The target is a DUF982 domain-containing protein from Rhizobium, possibly just one domain of it: MLARTGKNGALEFIGTAEEALRKLRSNWPRPGPAFALAVESCQDVVRSWAPSYLARIAFEEAVREAGLHP

The starting binder is a nanobody (VHH), numbered sequentially along its chain: QVQLVESGGGLVQAGGSLRLSCAASESLFSNVFVGWFRQAPGPEREFVATISWGSGRTYYRNSVKGRFTISRDNAKNTVYLQMNNMKPEDTAVYYCAAPDPRYDSDNLDAFYWGQGTQVTVSS

Co-folded model of the target and the binder:
């Protein structure tokens, strides 16, 4: 998926739960309810406890919540 | 091919409760997550809750945590969504869905989807 998580808000492709988790943990600009689900979901997908689609859905919502969507 | 059939929708006043059921036509694999999604007029379909068929591990959309409970009965091939303290913003068509193992589990369009059940929360 595409998000404005690059340097100076540049568009970046994020293709794995691990990549998403690293972005969520790097000075996330507007942490809220969607951010919380995204962190939990991505952690659990990396651990193979949760389905990968949950990380995608949750991260997309967190990106929208933070105003980082394309 | 798995068929999913939702039931239990209806009209409820704010603060009320409903219980949705999703009956599967055959046993699901233990590694499958069965989920509830909802769609209100205009917005895209949104995730509500999901449960592992095998382990019973659950995940919820944050706005429903503490109000909604997903559960399953493996013997009846059925997943439930108990919705308490309902709010007008919960009004939507509710769908259950499960991944089709022949396709990528990230592609929601390829999931088995039920027909949907209408839930309306009024004042």

All structures and binding effects here are predictions from modelled interfaces, not measurements.

Is F33Q/R57Y/F111Y worth making in the template, the best binder so far? The binder's F33, in CDR1, rests on target A50 and P51, its R57 in CDR2 on target W49, and its F111 in CDR3 on target Y53. Probably not; binding is predicted to fall sharply, and no reliable complex emerges. Disturbing all three loops may remove too much packing, but no single mutation can be blamed.

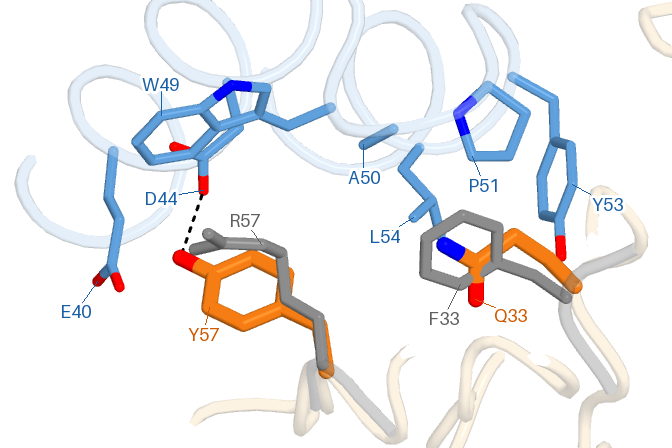
F33Q and R57Y near target W49, A50 and P51, with old side chains gray, new ones orange and target residues blue. These views use one predicted model apiece and draw its polar contacts as dashes; a bond that most other predictions lack is treated as absent in the text.

Could P99H/P101M/A110E cost the binder some of its grip? None of these CDR3 residues has a lasting contact with the target. No, the predicted grip tightens, and this becomes the template. H99 now lies against target P51 and Y53, M101 covers target W49, A50 and P51, and E110 stays unengaged. The binder's F37 and F47 also reach target Y53, while its T50 trades a hydrogen bond to that tyrosine for packing on target L54. Covering more nonpolar surface probably helps, though the mutations share the credit.

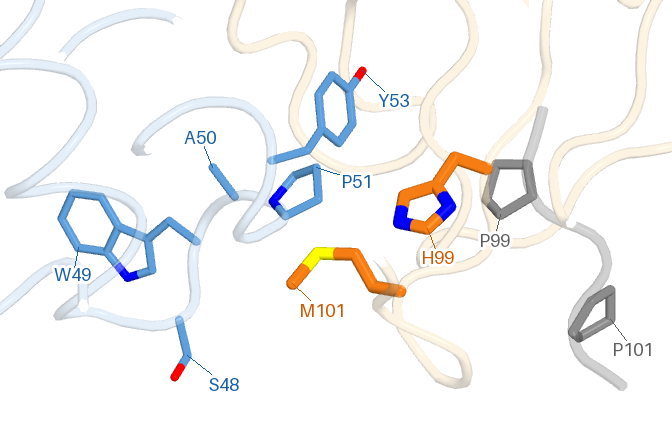
P101M and P99H near target W49, A50, P51 and Y53, with the old binder laid onto the new pose.

Does F33Y/M101P/F111H leave binding better or worse than the template's? The binder's F33 and M101 share target A50 and P51, M101 also reaches target W49, and F111 meets target Y53. Much worse, by prediction, with no dependable binding arrangement. Both rings become more polar and the methionine's reach is lost, any of which could weaken the packing.

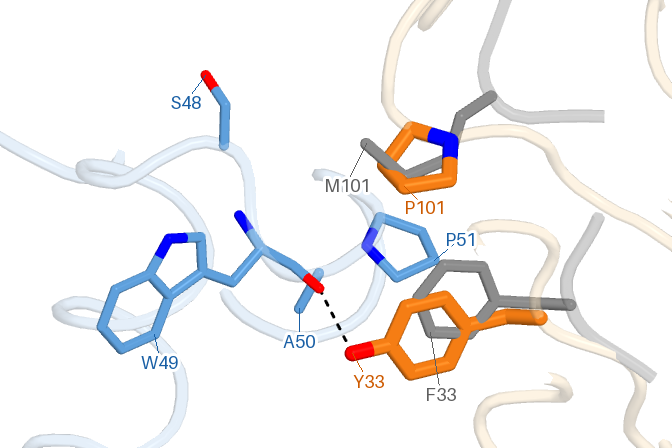
F33Y and M101P beside target S48, W49, A50 and P51.

How does M101P/E110Y compare with the template in affinity? The binder's M101 lies along target W49 to P51, while its E110 has no regular partner. Predicted affinity falls far short, and the binder finds no convincing placement. The starting design bound in the model with proline at 101, so proline is not forbidden there. The revised loop may depend on methionine, or Y110 may interfere.

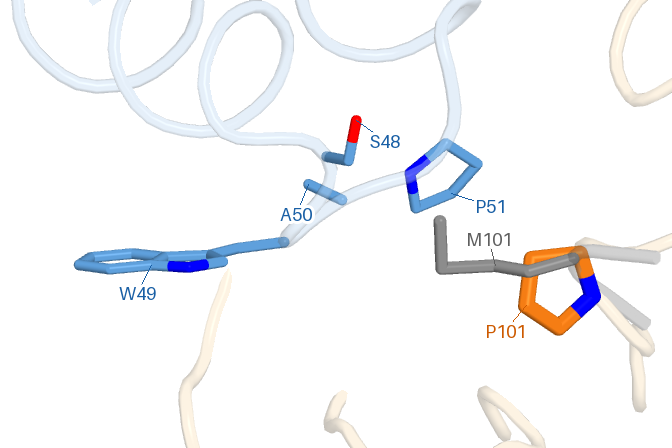
M101P next to the target loop from S48 to P51.

Does F33Y/Y59P/D106E impair binding? The binder's F33 covers target A50 and P51, and its Y59, in CDR2, hydrogen-bonds to target D44 while touching D44, A50 and L54. Its D106 lies against target Y53, bonds to that residue's backbone and forms a salt bridge with target R56. Yes, predicted binding is severely impaired, and the complex is unresolved. Proline is one suspect, since it lacks tyrosine's aromatic ring and hydroxyl and can distort a strand.

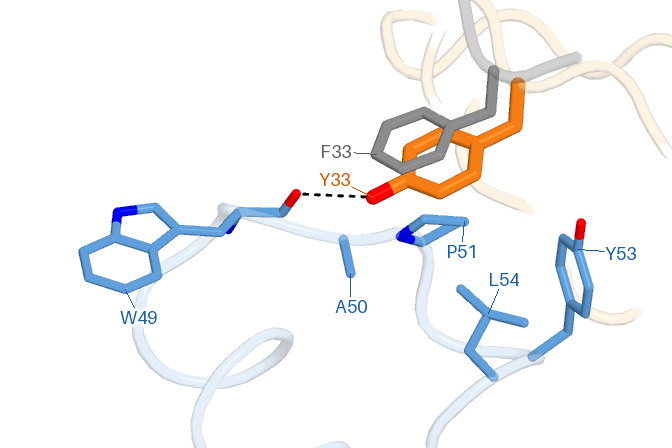
F33Y near target A50, P51, Y53 and L54.

Would Y59R/F111P be worthwhile? The binder's Y59 spans target D44, A50 and L54, and its F111 leans on target Y53. Probably not; a large loss of binding is predicted, without a trustworthy pose. Arginine could in principle pair with the aspartate, but this step removes aromatic rings from two parts of the interface, and a favorable charge may not compensate.

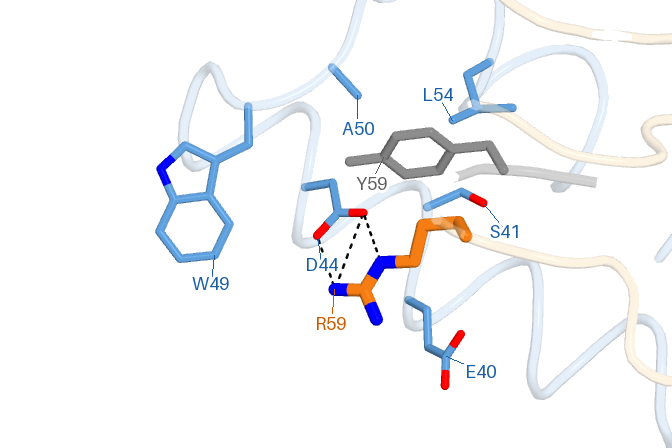
Y59R near target D44, A50 and L54.

Might V32Y/D106G/L108F loosen the binder's hold? Its V32, in CDR1, and L108, in CDR3, have no persistent target contact in this template, while its D106 engages target Y53 and R56. No, the modelled hold strengthens, and all three mutations are kept. F108 settles against target Y53, the backbone of G106 hydrogen-bonds to target R56, and Y32 stays off the target. Ring packing and a more flexible loop may together outweigh the lost salt bridge.

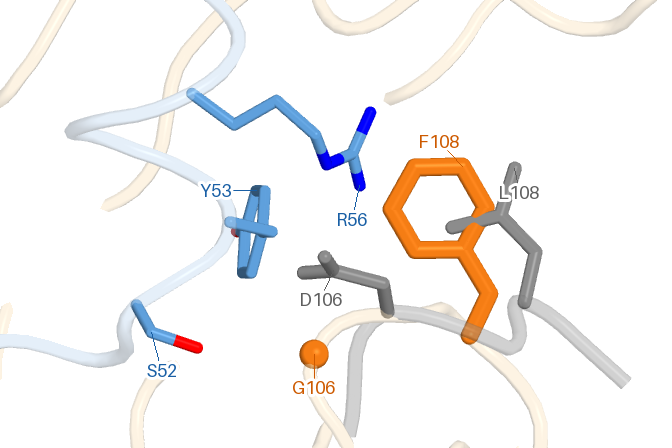
D106G and L108F beside target S52, Y53 and R56.

Is binding better or worse with F29S/M101P/F108L? The binder's F29 has no steady role at the interface, its M101 covers target W49 to P51, and its F108 contacts target Y53. It is predicted to be far worse, with no credible docking. This step undoes two CDR3 changes that had added nonpolar contacts, which plausibly explains the loss, although S29 could also unsettle CDR1.

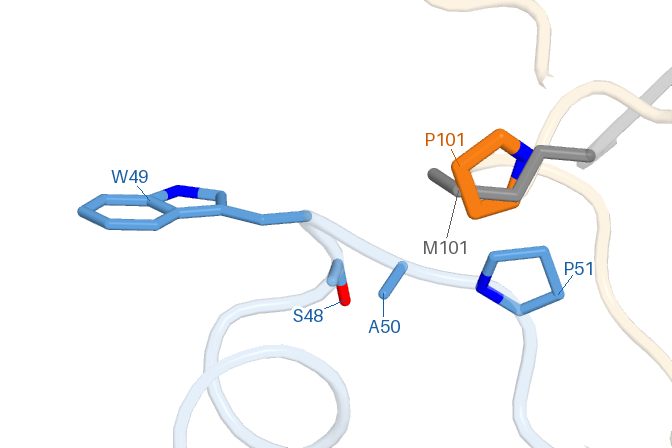
M101P alongside target S48, W49, A50 and P51.

Where does R57P/M101F/G106N stand against the template in affinity? The binder's R57 now forms a salt bridge with target D44 and touches target W49. Its M101 spans target W49 to P51, and its G106 backbone bonds to target R56. The variant is predicted to fall well short. P57 only grazes target W49, F101 retains just target P51, and N106 bonds to target S52 instead. The binder's framework residues N62 and K65 also lose target L37. A rigid ring may follow the target loop less well than methionine, but the missing salt bridge could matter as much.

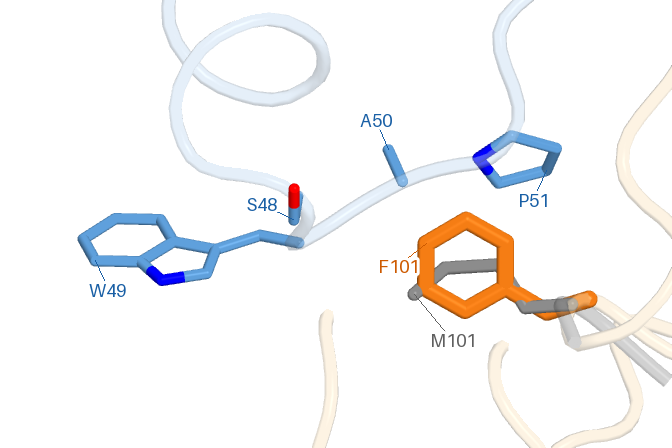
M101F against the target loop from S48 to P51.

Is binding harmed by F33Y/Y59V/G106S? The binder's F33 sits on target A50 and P51, its Y59 links target D44, A50 and L54, and its G106 backbone meets target R56. Yes, the predicted harm is large, and no pose can be trusted. Valine has neither tyrosine's reach nor its hydroxyl, and serine may restrict a backbone shape that glycine allows.

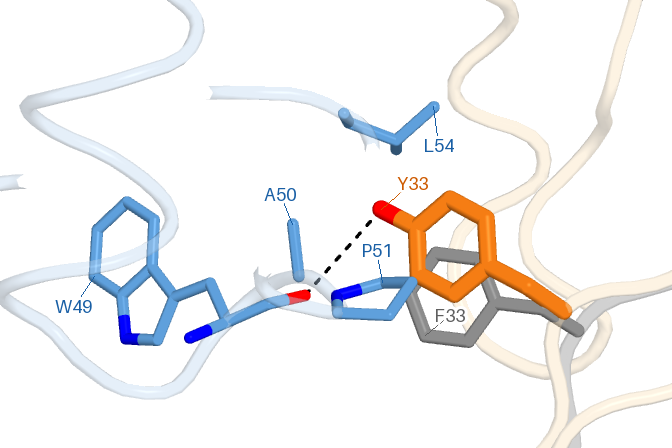
F33Y beside target W49, A50, P51 and L54.

Is there anything to gain from F33M/D104I? The binder's F33 contacts target A50 and P51. Its D104, in CDR3, nestles against target P51 and S52, hydrogen-bonding to both the side chain and backbone of S52. Probably not; predicted binding drops steeply, and the binder's position is uncertain. Isoleucine's side chain cannot accept hydrogen bonds, and methionine lacks phenylalanine's flat face, so either could be responsible.

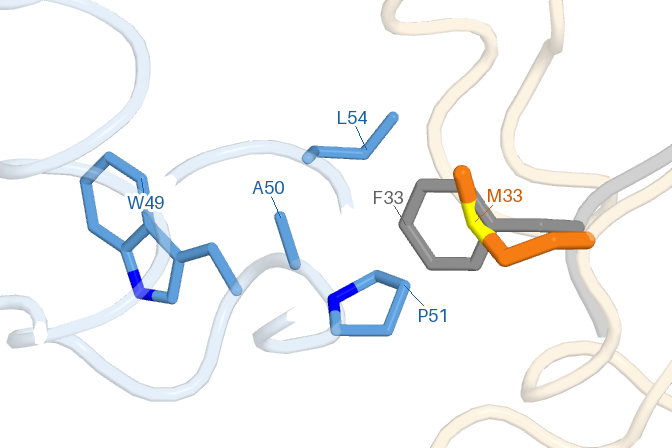
F33M near target W49, A50, P51 and L54.

Could T50M/H99M weaken the grip? The binder's T50, in CDR2, touches target L54, and its H99 touches target P51. Yes, the computed grip loosens greatly. M99 still reaches target P51, but M50 finds no stable partner. The binder's F47 loses target Y53, and its N62 loses target L37 and E61. The longer side chain at 50 may crowd the neighboring framework contacts, though this step does not isolate it.

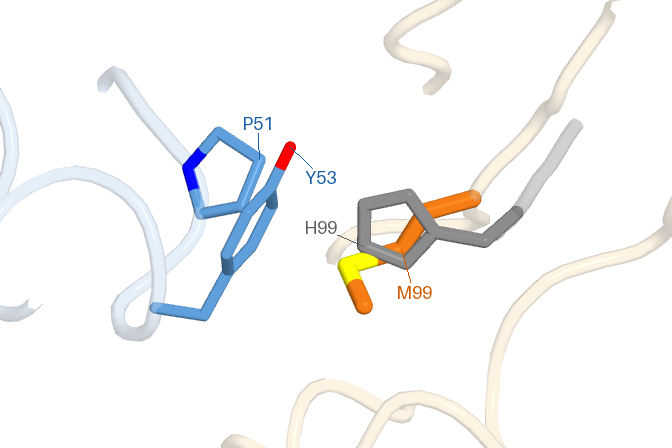
H99M beside target P51 and Y53.

Does Y59W/F111N make for a better or a worse binder? Its Y59 bonds to target D44 and covers target A50 and L54, while its F111 adjoins target Y53. A much worse one, according to the prediction. W59 keeps only target L54, although N111 still meets target Y53. The binder's F108 picks up target G15 and T16, but its N62 loses target A34, L37 and E61. A larger ring apparently cannot reproduce tyrosine's fit, and the smaller residue at 111 may add to the loss.

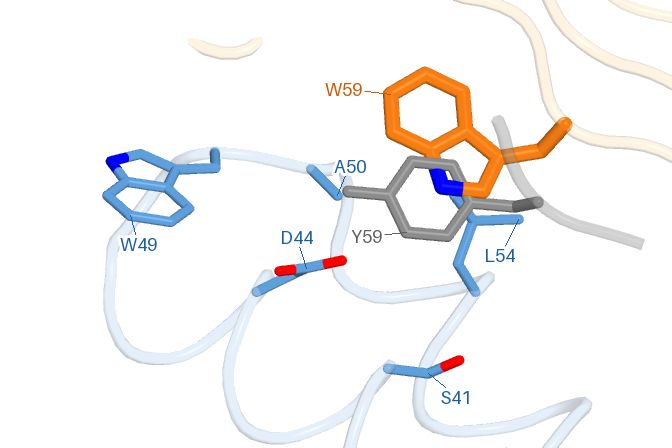
Y59W near target D44, A50 and L54.

How does the affinity of Y59A/F108Y compare with the template's? The binder's Y59 contacts target D44, A50 and L54, and its F108 lies on target Y53. It is predicted to be far lower. Y108 preserves the contact with target Y53, whereas A59 holds only target L54. The binder's K65 and M101 also lose target L37 and W49, respectively. Removing the ring and hydroxyl at 59 looks the likelier cause.

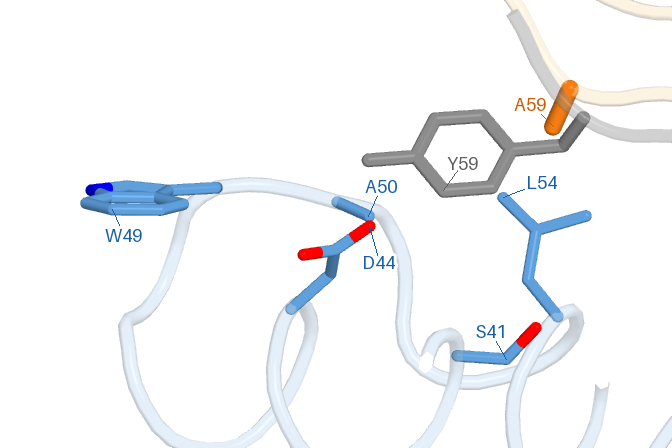
Y59A near target S41, D44, A50 and L54.

Does H99N/F108Y damage binding? The binder's H99 rests against target P51, and its F108 against target Y53. No, predicted binding improves, and this is the new template. Y108 stays on target Y53, N99 merely brushes target P51 and Y53, and the binder's M101 lets go of target P51. These contacts do not explain the gain. Tyrosine can evidently be accommodated at 108, however, which points further to Y59A as the problem in the previous step.

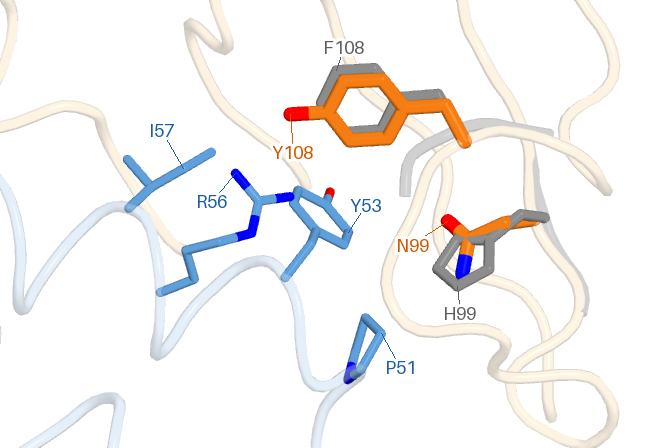
F108Y and H99N near target P51, Y53, R56 and I57.

Is F33G/D104H/Y108F worth trying? The binder's F33 covers target A50 and P51, its D104 touches target P51 and hydrogen-bonds to target S52, and its Y108 meets target Y53. Probably not; binding is expected to fall a long way, and no reliable pose appears. Phenylalanine served at 108 in an earlier template, so suspicion falls on the lost ring at 33 and the lost carboxylate at 104.

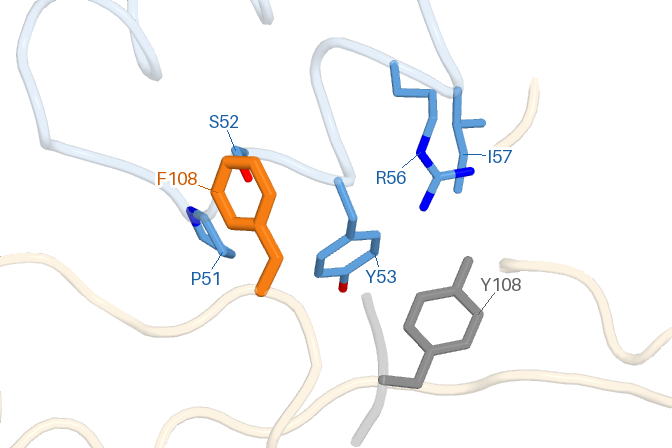
Y108F near target Y53, R56 and I57, with the variant laid onto the earlier design's pose.

Could F33Y/F111H cost the binder any grip? Its F33 lies over target A50 and P51, and its F111 against target Y53. Yes, the predicted grip is much weaker. Y33 keeps the packing and even adds a hydrogen bond to the backbone of target W49, but H111 no longer holds target Y53. The binder's N62 loses target A34 and E61, and its K65 loses target L37. The new bond seems too little to offset these losses, which either mutation might cause.

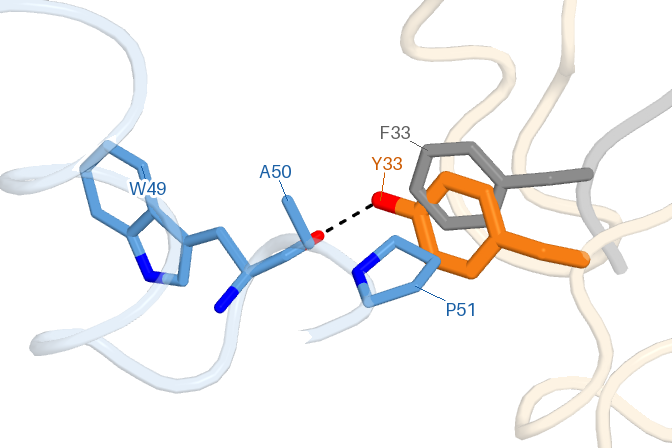
F33Y next to target W49, A50 and P51.

Does the binder fare better or worse with Y59L/D104Y/Y108K? Its Y59 and D104 hydrogen-bond to target D44 and S52, respectively, and its Y108 contacts target Y53. Far worse in predicted binding. The binder shifts, placing L59 against target L37, L54 and A58 and Y104 against target S48, while K108 has no lasting contact. The salt bridge between binder R61 and target E61 also breaks. The original hydrogen bonds may help position the binder in a way that the new packing cannot.

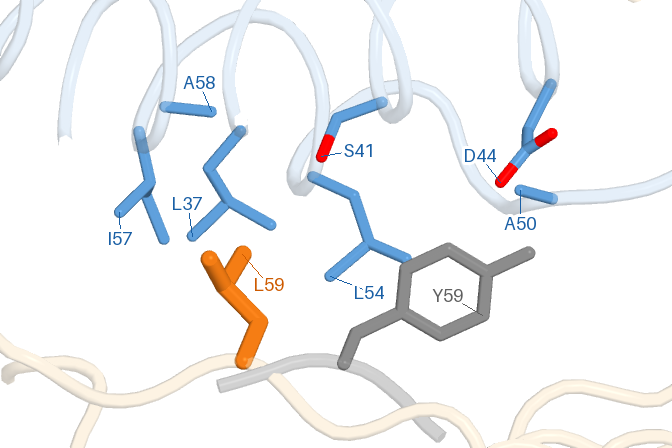
Y59L among target L37, D44, L54 and A58.

How does F33P/F111A measure up to the template in affinity? The binder's F33 covers target A50 and P51, and its F111 touches target Y53. Predicted affinity is far lower, and the complex cannot be modelled with confidence. Neither small replacement offers an aromatic face, and proline may also strain CDR1.

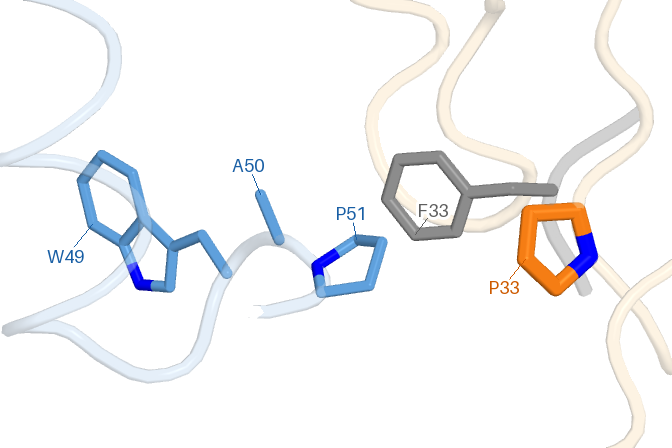
F33P near target W49, A50 and P51, with the variant laid onto the earlier design's pose.

The best design overall is the template reached with H99N/F108Y. It differs from the start by V32Y/P99N/P101M/D106G/L108Y/A110E, has a confidently modelled interface and is predicted to bind far better.

Its sequence is: QVQLVESGGGLVQAGGSLRLSCAASESLFSNYFVGWFRQAPGPEREFVATISWGSGRTYYRNSVKGRFTISRDNAKNTVYLQMNNMKPEDTAVYYCAANDMRYDSGNYDEFYWGQGTQVTVSS

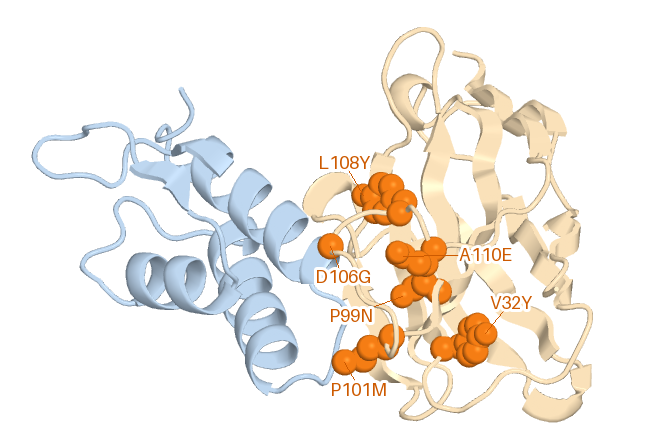
The whole final complex, with the target pale blue, the binder pale orange and side chains that differ from the start as orange spheres.

The predictions favor a binder that covers the target's S48 to P51 loop and the adjoining helix with aromatic and other nonpolar side chains. On the loop, they favor phenylalanine at binder position 33 and flexible methionine at 101. Target Y53 is surrounded by the binder's F37, F47, Y108 and F111, with F47 also reaching target L54 and I57, and the binder's small T50 touching L54.

The favored polar contacts come from tyrosine at binder position 59, which combines packing with a hydrogen bond to target D44, and aspartate at 104, which bonds to target S52. The binder's R57 and R61 form salt bridges with target D44 and E61, and its N62 and K65 lie against target L37. Asparagine at 99 and glycine at 106 belong to the best design without lasting contacts in it.

The predictions argue against replacing the binder's F33, Y59, M101, D104 or F111, even with similar residues, and against giving up the aromatic ring at 108. Every such variant also carried other mutations, so the evidence is firmer for keeping this arrangement as a whole than for any one position.